Interviewer: Which surface of the acyl-CoA thioester hydrolase YbgC does this antibody Fv cover? Here are the sequences.

Target: MVYHASYVAFYERARTEMLRHHHFSQQVLLAERVAFVVRKMTLEYYAPARLDDMLEVQTEITSMRGTALVFTQRIVNAENTLLNEAEVLIVCVDPTQNEASCAS

Starting design: VH: DVQLVESGGGLVQPGGSRKLSCAASGFTFSGYTMHWVRQAPEKGLEWVAYIRAYTDKKYYADTVKGRFTISRDNPKNTLFLQMTSLRSEDTAMYYCARAVHLRGTLRPYFDVWGAGTTVTVSS VL: DIQLTQSPASLAVSLGQRVTISCRASESPLPFVPILIQWYQQKPGQPPKLLIYANSNLESGVPARFSGSGSGTDFSLNIHPVEEDDIAMYFCQQSSESSVTFGGGTKLEIK

Modelled complex:
């Protein structure tokens, strides 16, 4: 069975990959003095995943609150069974000043 | 073999009620988010409501919120739309549609549609 | 809250010609959320049928003379060559987790 904290890592990887598709690699973000920090994460556990399961992480930005982004993420197996669901509040910060700074 | 068949339409007076059904076959119904979409005569498509797979969370267009209720009976492979306080603007062909998601996203699109059932709100 | 504007509202073309139907989206209020467009065909008296998903992916069983293109806020459905079987309404669609929006439709007729 997948350890329940592993879902946090699966979700983070998916968000990182999504941002890379929009040309926000770690190197670009550092050059523009932008870092994304998780402020809050809420998970709902519906069913266990097995270690050999093929999983899909579904990721969407669903709202914006000031300088913060809300991600809604879900994990499904190959049978499209819902395993886990998360809401993730992410704040953009200037890593050199550690304050909210993301402009549009 | 995937099929959706709507029923329950007909003529109803303003202020009246009507319950639509959509019978699903050929797929694991409980695993799919299901939608209602309507089309007024000679008009475009208007999304009405959806009910999620597994969680049964429900979402409505503003035009029907508070008057329509979407529901499902997974053992019977049936989707419902309970309509109340009907208005002439609700006159339309009502379709049920099966949603799939674009890979890696939460964005639905409709790969299977039923043939529709007509609701006519007239005195 | 993304609105879709289709153009033209209707057109008539000769068999064998190329048709381009435009779908223009309002900009998303959310950053990093690209607009992804689906296209549906609705023949007279029939329900809609999926043609294209995610801008340019052809649905299984749809003839290769249909194609989709575009990015950002400007998207197109192309039909070449136009055949008599293509007489229909065409709708673009986009969605988010919580909402679904359709374009106003384009009626295609054969001269």
């Amino acid at each position: 069975m997948v350890y329940h904290a592993s879902y946090v890592a699966f979700y983070e990887r998916a968000r990182t990959e999504m941002l890379r598709h929009h040309h926000f690699s770690q190197q670009v973000l550092l050059a523009e003095r932008v870092a994304f920090v998780v402020r809050k994460m809420t998970l709902e556990y519906y069913a266990p995943a097995r270690l050999d399961d093929m999983l899909e992480v579904q990721t969407e930005i669903t709202s914006m609150r000031g300088t913060a982004l809300v991600f809604t993420q879900r994990i499904v197996n190959a049978e499209n069974t819902l395993l886990n669901e998360a809401e993730v509040l992410i704040v953009c910060v200037d890593p050199t000043q550690n304050e909210a700074s993301c402009a549009s | 073999d995937v099929q959706l068949v709507e029923s329950g339409g007909g003529l109803v007076q303003p202020g009246g009620s009507r319950k639509l059904s959509c019978a699903a076959s050929g797929f694991t119904f409980s695993g799919y988010t299901m939608h209602w979409v309507r089309q007024a005569p000679e008009k475009g498509l208007e999304w009405v409501a959806y009910i999620r797979a597994y969680t049964d969370k429900k979402y409505y267009a503003d035009t029907v919120k508070g008057r329509f209720t979407i529901s499902r009976d997974n053992p019977k492979n049936t989707l419902f739309l309970q309509m109340t306080s009907l208005r002439s603007e609700d006159t339309a062909m009502y379709y049920c549609a099966r949603a799939v998601h674009l890979r890696g996203t939460l964005r639905p699109y409709f790969d299977v549609w039923g043939a529709g059932t007509t609701v006519t709100v007239s005195s | 809250d993304i609105q879709l504007t289709q153009s033209p509202a209707s057109l008539a073309v000769s068999l064998g010609q190329r048709v381009t139907i435009s779908c223009r989206a309002s900009e998303s209020p959310l950053p990093f959320v690209p607009i992804l467009i689906q296209w549906y065909q609705q023949k007279p008296g029939q329900p809609p049928k999926l043609l294209i998903y995610a801008n340019s992916n052809l649905e299984s069983g749809v003839p290769a003379r249909f194609s989709g293109s575009g990015s950002g806020t400007d998207f197109s459905l192309n039909i070449h060559p136009v055949e008599e079987d293509d007489i229909a309404m065409y709708f673009c669609q986009q969605s988010s987790e919580s909402s679904v929006t359709f374009g106003g439709g384009t009626k295609l007729e054969i001269k």

Designer: It covers several strands, a helix and nearby loops. Structures and outcomes alike are computed rather than measured, with each swap's effect inferred from a predicted interface. HC and LC mark the antibody's heavy and light chains, unprefixed residues are the target's, and numbering is sequential along each chain.

In the middle, HC G104, HC L106 and HC R107 meet the strand running through E60. HC G31 and HC Y54 reach the loop around N80, while HC R52 pairs with E85 and LC E97 with R74. LC F32 sits in a largely hydrophobic patch that includes L19, F24 and I61.

Interviewer: Does HC R107G leave binding increased, decreased or unchanged?

Designer: Greatly decreased, by prediction. The arginine lies against E60 and forms a salt bridge with it. Glycine offers neither charge nor reach, which plausibly explains why the variant cannot be placed reliably on the target.

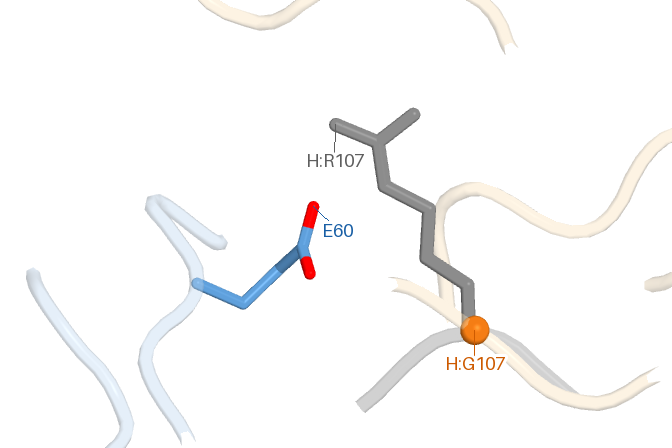
HC R107G beside E60, overlaid on the earlier pose, with the old side chain gray, the new residue orange and target residues blue. The close-ups each come from a single predicted structure, whose polar contacts are dashed; the text counts only contacts that most of the models share.

Interviewer: Would you estimate that LC L30R improves, impairs or maintains binding?

Designer: It likely maintains it. Leucine touches T62, S63 and M64, whereas arginine keeps only M64, and neighboring LC F32 loses its backbone hydrogen bond to H22. These contacts seem to have some slack. The starting design stays.

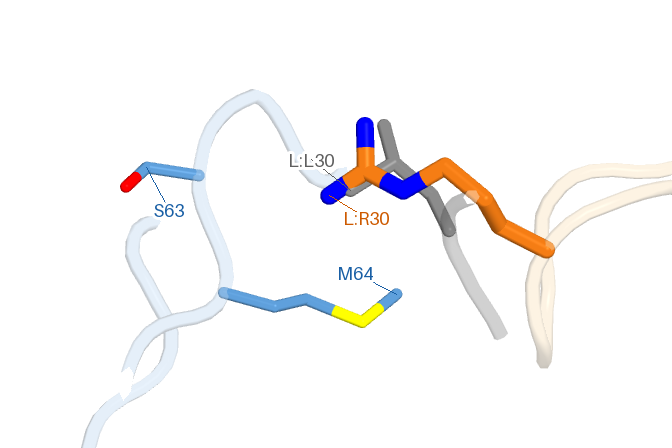
LC L30R near S63 and M64, with the old binder overlaid on the new pose.

Interviewer: Is HC R107F/LC V33S expected to enhance or reduce affinity?

Designer: It is expected to reduce it sharply, and no dependable pose emerges. Phenylalanine cannot form the salt bridge to E60, and serine puts a polar group where valine met I61. Losing the arginine may be enough, though the serine's share is unknown.

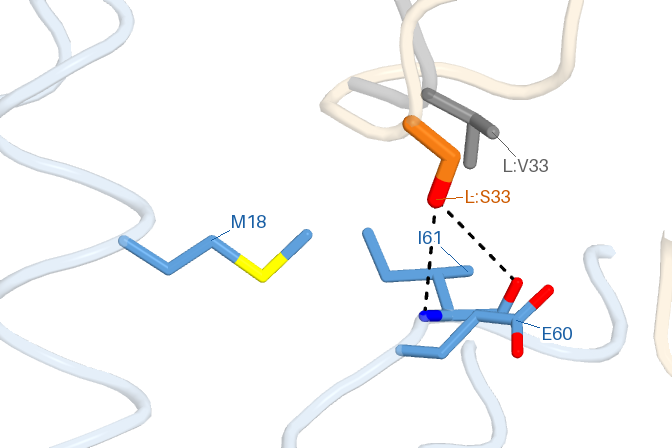
LC V33S with M18, E60 and I61.

Interviewer: Is HC G31N deleterious to binding?

Designer: No, it is predicted to be advantageous. Glycine offers just a backbone hydrogen bond to N80. Asparagine keeps that, rests against N80 and hydrogen-bonds to the E79 backbone, so a small amide appears to suit this polar loop. This becomes the best design so far.

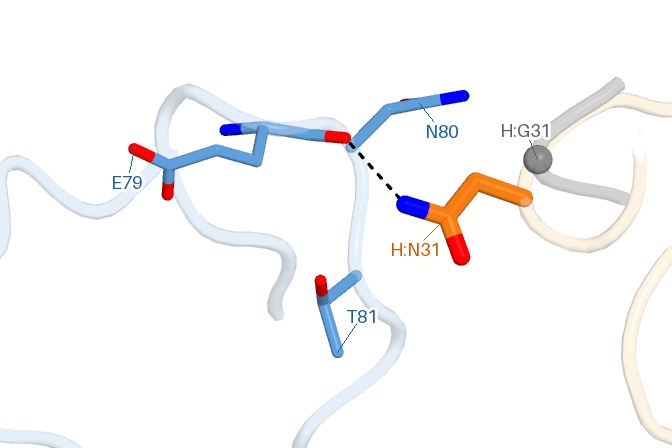
HC G31N beside E79, N80 and T81.

Interviewer: On that background, how would you classify HC Y32W?

Designer: Predicted binding is essentially unchanged. Tyrosine and tryptophan both lean on N80, and the larger ring finds no new partner, so tyrosine stays.

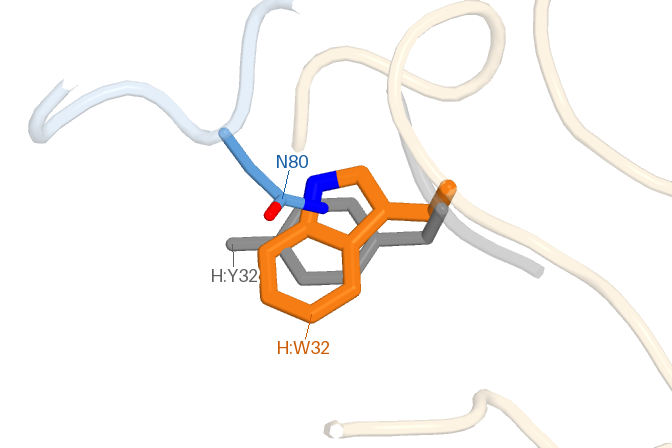
HC Y32W next to N80.

Interviewer: What is your estimate for HC H101N/L102I?

Designer: It likely improves binding. HC H101 only grazes Q58, whereas asparagine hydrogen-bonds to it. Either side chain at HC 102 hardly reaches E56, and the light chain loses some hydrophobic contact. The new bond is a plausible cause, but this trial cannot separate the swaps. Both carry forward.

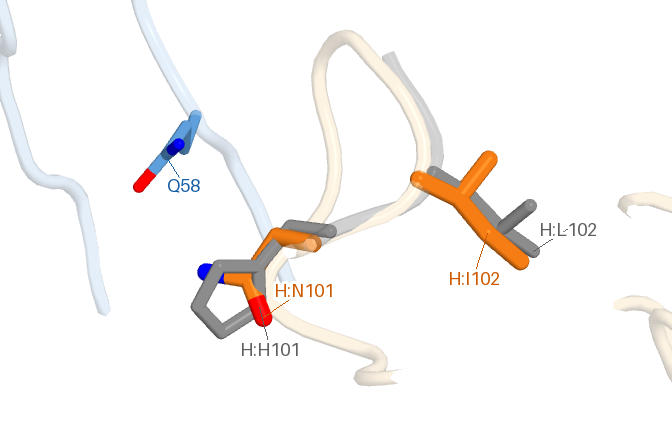
HC H101N/L102I with Q58.

Interviewer: Should LC F32L enhance or reduce affinity?

Designer: It is expected to do neither. Leucine keeps the contact with F24 and reaches I61 and M64, while the backbone hydrogen bond to H22 goes. The patch seems to accept aliphatic as well as aromatic side chains. Phenylalanine is retained.

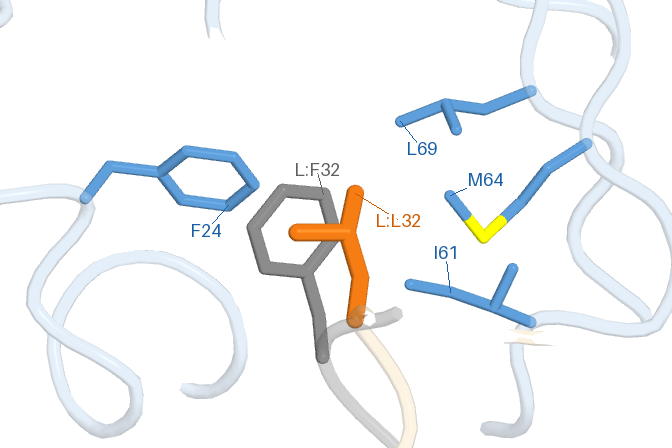
LC F32L among F24, I61, M64 and L69.

Interviewer: Is HC Y54F/G104L/T105N with LC F32L deleterious?

Designer: Yes, severely so in the prediction. Beforehand, HC Y54 covers T81 and L82, HC G104 hydrogen-bonds through its backbone to E56 and T59, and HC T105 skims that strand. Leucine replacing glycine might crowd this close approach, but the variant's placement is too uncertain for contacts to explain the loss.

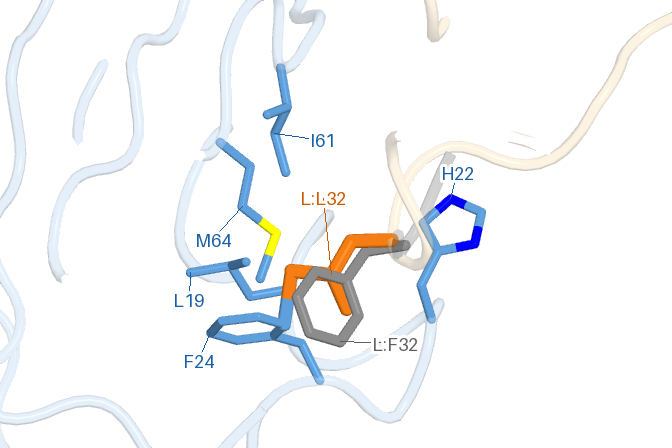
LC F32L with L19, H22, F24, I61 and M64.

Interviewer: Is binding increased, decreased or unchanged with HC N31H/L106H?

Designer: Modelled binding is greatly decreased. HC L106 lies across Q58, E60, T72 and R74, and histidine keeps those contacts, even adding a hydrogen bond to R74. Meanwhile HC 31 loses its packing against N80 and a hydrogen bond to T81, and HC N101 loses its bond to Q58. Burying a polar ring may cost more than it returns, but either swap could be responsible.

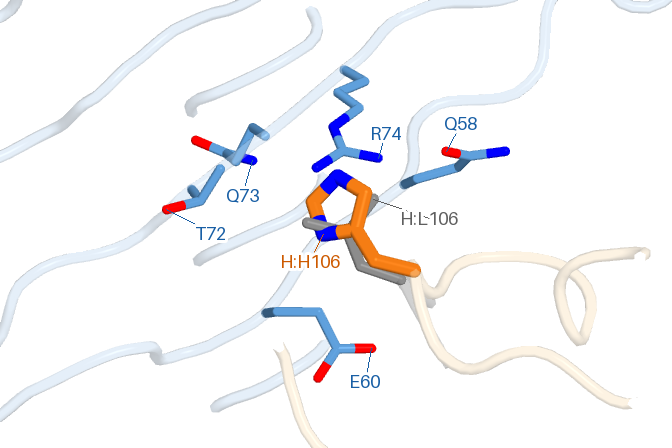
HC L106H with Q58, E60, T72, Q73 and R74.

Interviewer: Does HC Y54A/G104Q/T105V with LC L30I improve, impair or maintain binding?

Designer: It likely impairs it. Alanine keeps L82 but releases T81, glutamine preserves the backbone bonds of HC 104, valine remains peripheral, and isoleucine adds I61 and M64. However, HC L106 loses its backbone hydrogen bond to E60, suggesting that the central loop sits less well.

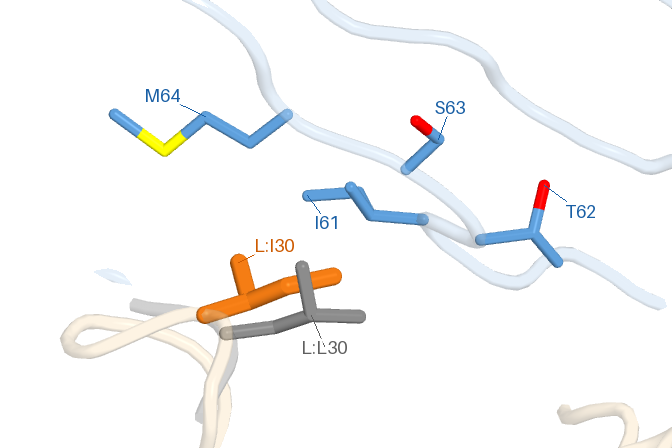
LC L30I alongside I61, T62, S63 and M64.

Interviewer: Is HC Y32W/P108Y affinity-enhancing or affinity-reducing?

Designer: Expected to be neither. Tyrosine at HC 108 hydrogen-bonds to R74, where proline has no lasting contact. But tryptophan only brushes N80, and HC N101 trades its bond to Q58 for simple packing. Gains and losses may cancel, and the pair is not adopted.

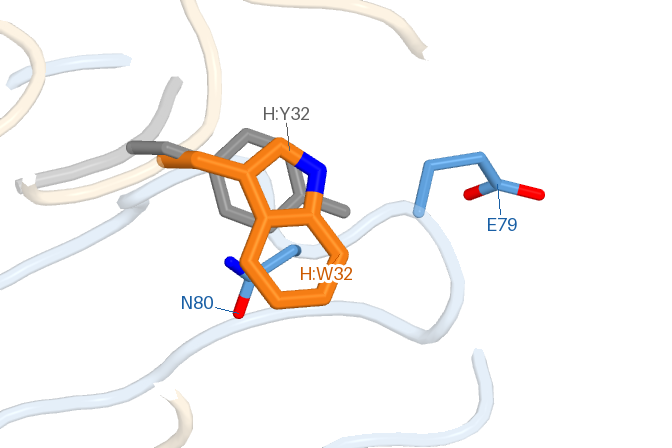
HC Y32W near E79 and N80.

Interviewer: Is HC Y32W alone deleterious, now that HC N101 and HC I102 are present?

Designer: No, it is computed to be neutral. Contact with N80 persists, and the bond from HC N101 to Q58 disappears again without evident cost, which casts doubt on that bond's importance. The best design so far stands.

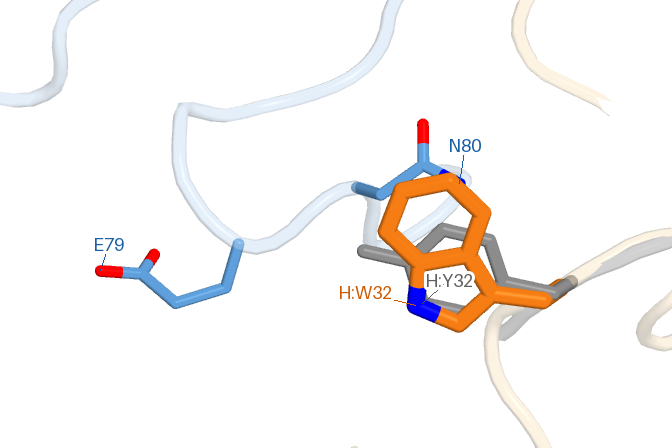
HC Y32W shown with E79 and N80.

Interviewer: How would you classify HC N31G/Y54G/N101H with LC F32L?

Designer: Predicted binding is much decreased. HC 31 keeps only its backbone bond to N80, HC 54 lets go of T81 and L82, and HC 101 scarcely meets Q58. LC L32 still occupies the hydrophobic patch. Undoing earlier accepted swaps while thinning contact with the target loop may be too much together.

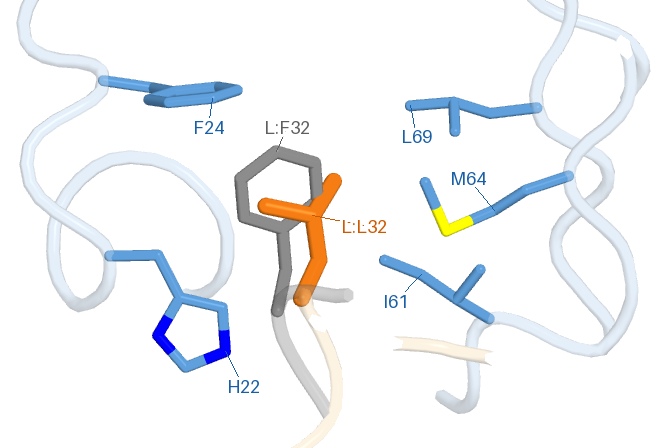
LC F32L amid H22, F24, I61, M64 and L69.

Interviewer: And your estimate for HC Y54G by itself?

Designer: It likely maintains binding. Glycine gives up T81 and L82, so the tyrosine ring appears dispensable, and its removal alone cannot explain the previous trial. The swap is not carried forward.

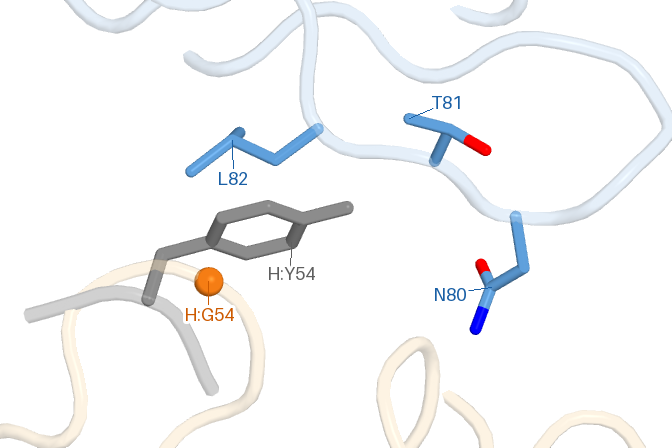
HC Y54G beside N80, T81 and L82.

Interviewer: Would HC N31R/T55S/L106N/R107K enhance or reduce affinity?

Designer: A large reduction is expected. Lysine preserves the salt bridge to E60. Asparagine at HC 106 hydrogen-bonds to R74 and the T72 backbone, but of leucine's broad packing only E60 remains. Arginine at HC 31 loses the T81 bond, and serine withdraws from Y46. Again, changing HC 31 and HC 106 together fares badly, possibly because polar bonds cannot replace a snug fit.

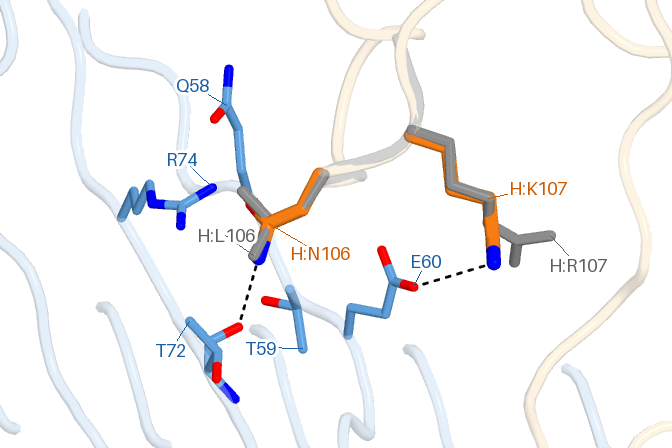
HC L106N/R107K with Q58, T59, E60, T72 and R74.

Interviewer: Is HC Y32W/T33N/A53G/Y54A deleterious?

Designer: No, it is predicted to be advantageous, and all four swaps are kept. Tryptophan still meets N80, alanine at HC 54 retains only L82, and HC 33 and HC 53 make no stable contact before or after. HC N31 now nestles against T81 and LC F32 against H22 and I61, although the Q58 hydrogen bond goes. The antibody loops may settle better, but no single swap can take the credit.

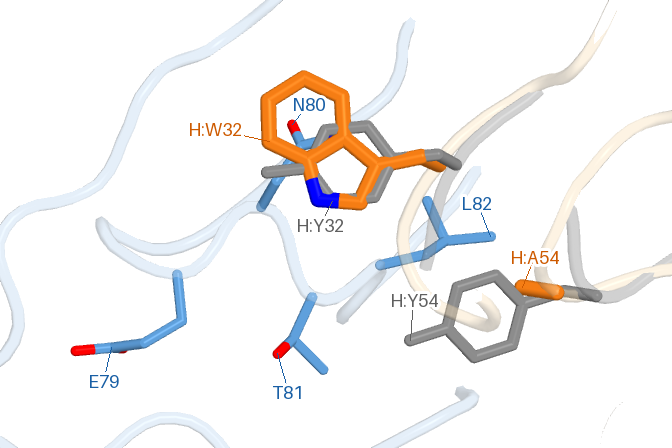
HC Y32W/Y54A with E79, N80, T81 and L82.

Interviewer: Which design comes out best overall?

Designer: The one carrying HC G31N/Y32W/T33N/A53G/Y54A/H101N/L102I and the original light chain. It is predicted to bind far better than the start, with a confidently modelled interface.

Final design: VH: DVQLVESGGGLVQPGGSRKLSCAASGFTFSNWNMHWVRQAPEKGLEWVAYIRGATDKKYYADTVKGRFTISRDNPKNTLFLQMTSLRSEDTAMYYCARAVNIRGTLRPYFDVWGAGTTVTVSS VL: DIQLTQSPASLAVSLGQRVTISCRASESPLPFVPILIQWYQQKPGQPPKLLIYANSNLESGVPARFSGSGSGTDFSLNIHPVEEDDIAMYFCQQSSESSVTFGGGTKLEIK

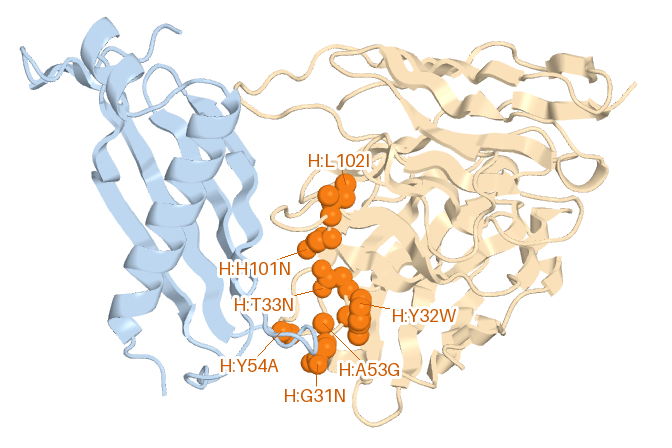
The final complex, with the target pale blue, the binder pale orange and side chains that differ from the start as orange spheres.

Interviewer: What does this target want from a binder?

Designer: At the center, the predictions favor a positive side chain at HC 107 facing E60, with arginine best supported. They also favor leucine at HC 106 across the strands and glycine at HC 104 against the T59 backbone, though that evidence comes from combined swaps.

At the loop from E79 to T81, they favor a hydrogen-bonding asparagine at HC 31, with either tyrosine or tryptophan at HC 32, while HC 54 can be small. The patch around F24 accepts phenylalanine or leucine at LC 32. The salt bridges from HC R52 to E85 and LC E97 to R74 remain, but no swap tests them.

The predictions argue against removing the charge opposite E60 and, less certainly, against polar replacements at HC 106 or bulk at HC 104 and HC 31. An added hydrogen bond does not by itself signal better predicted binding.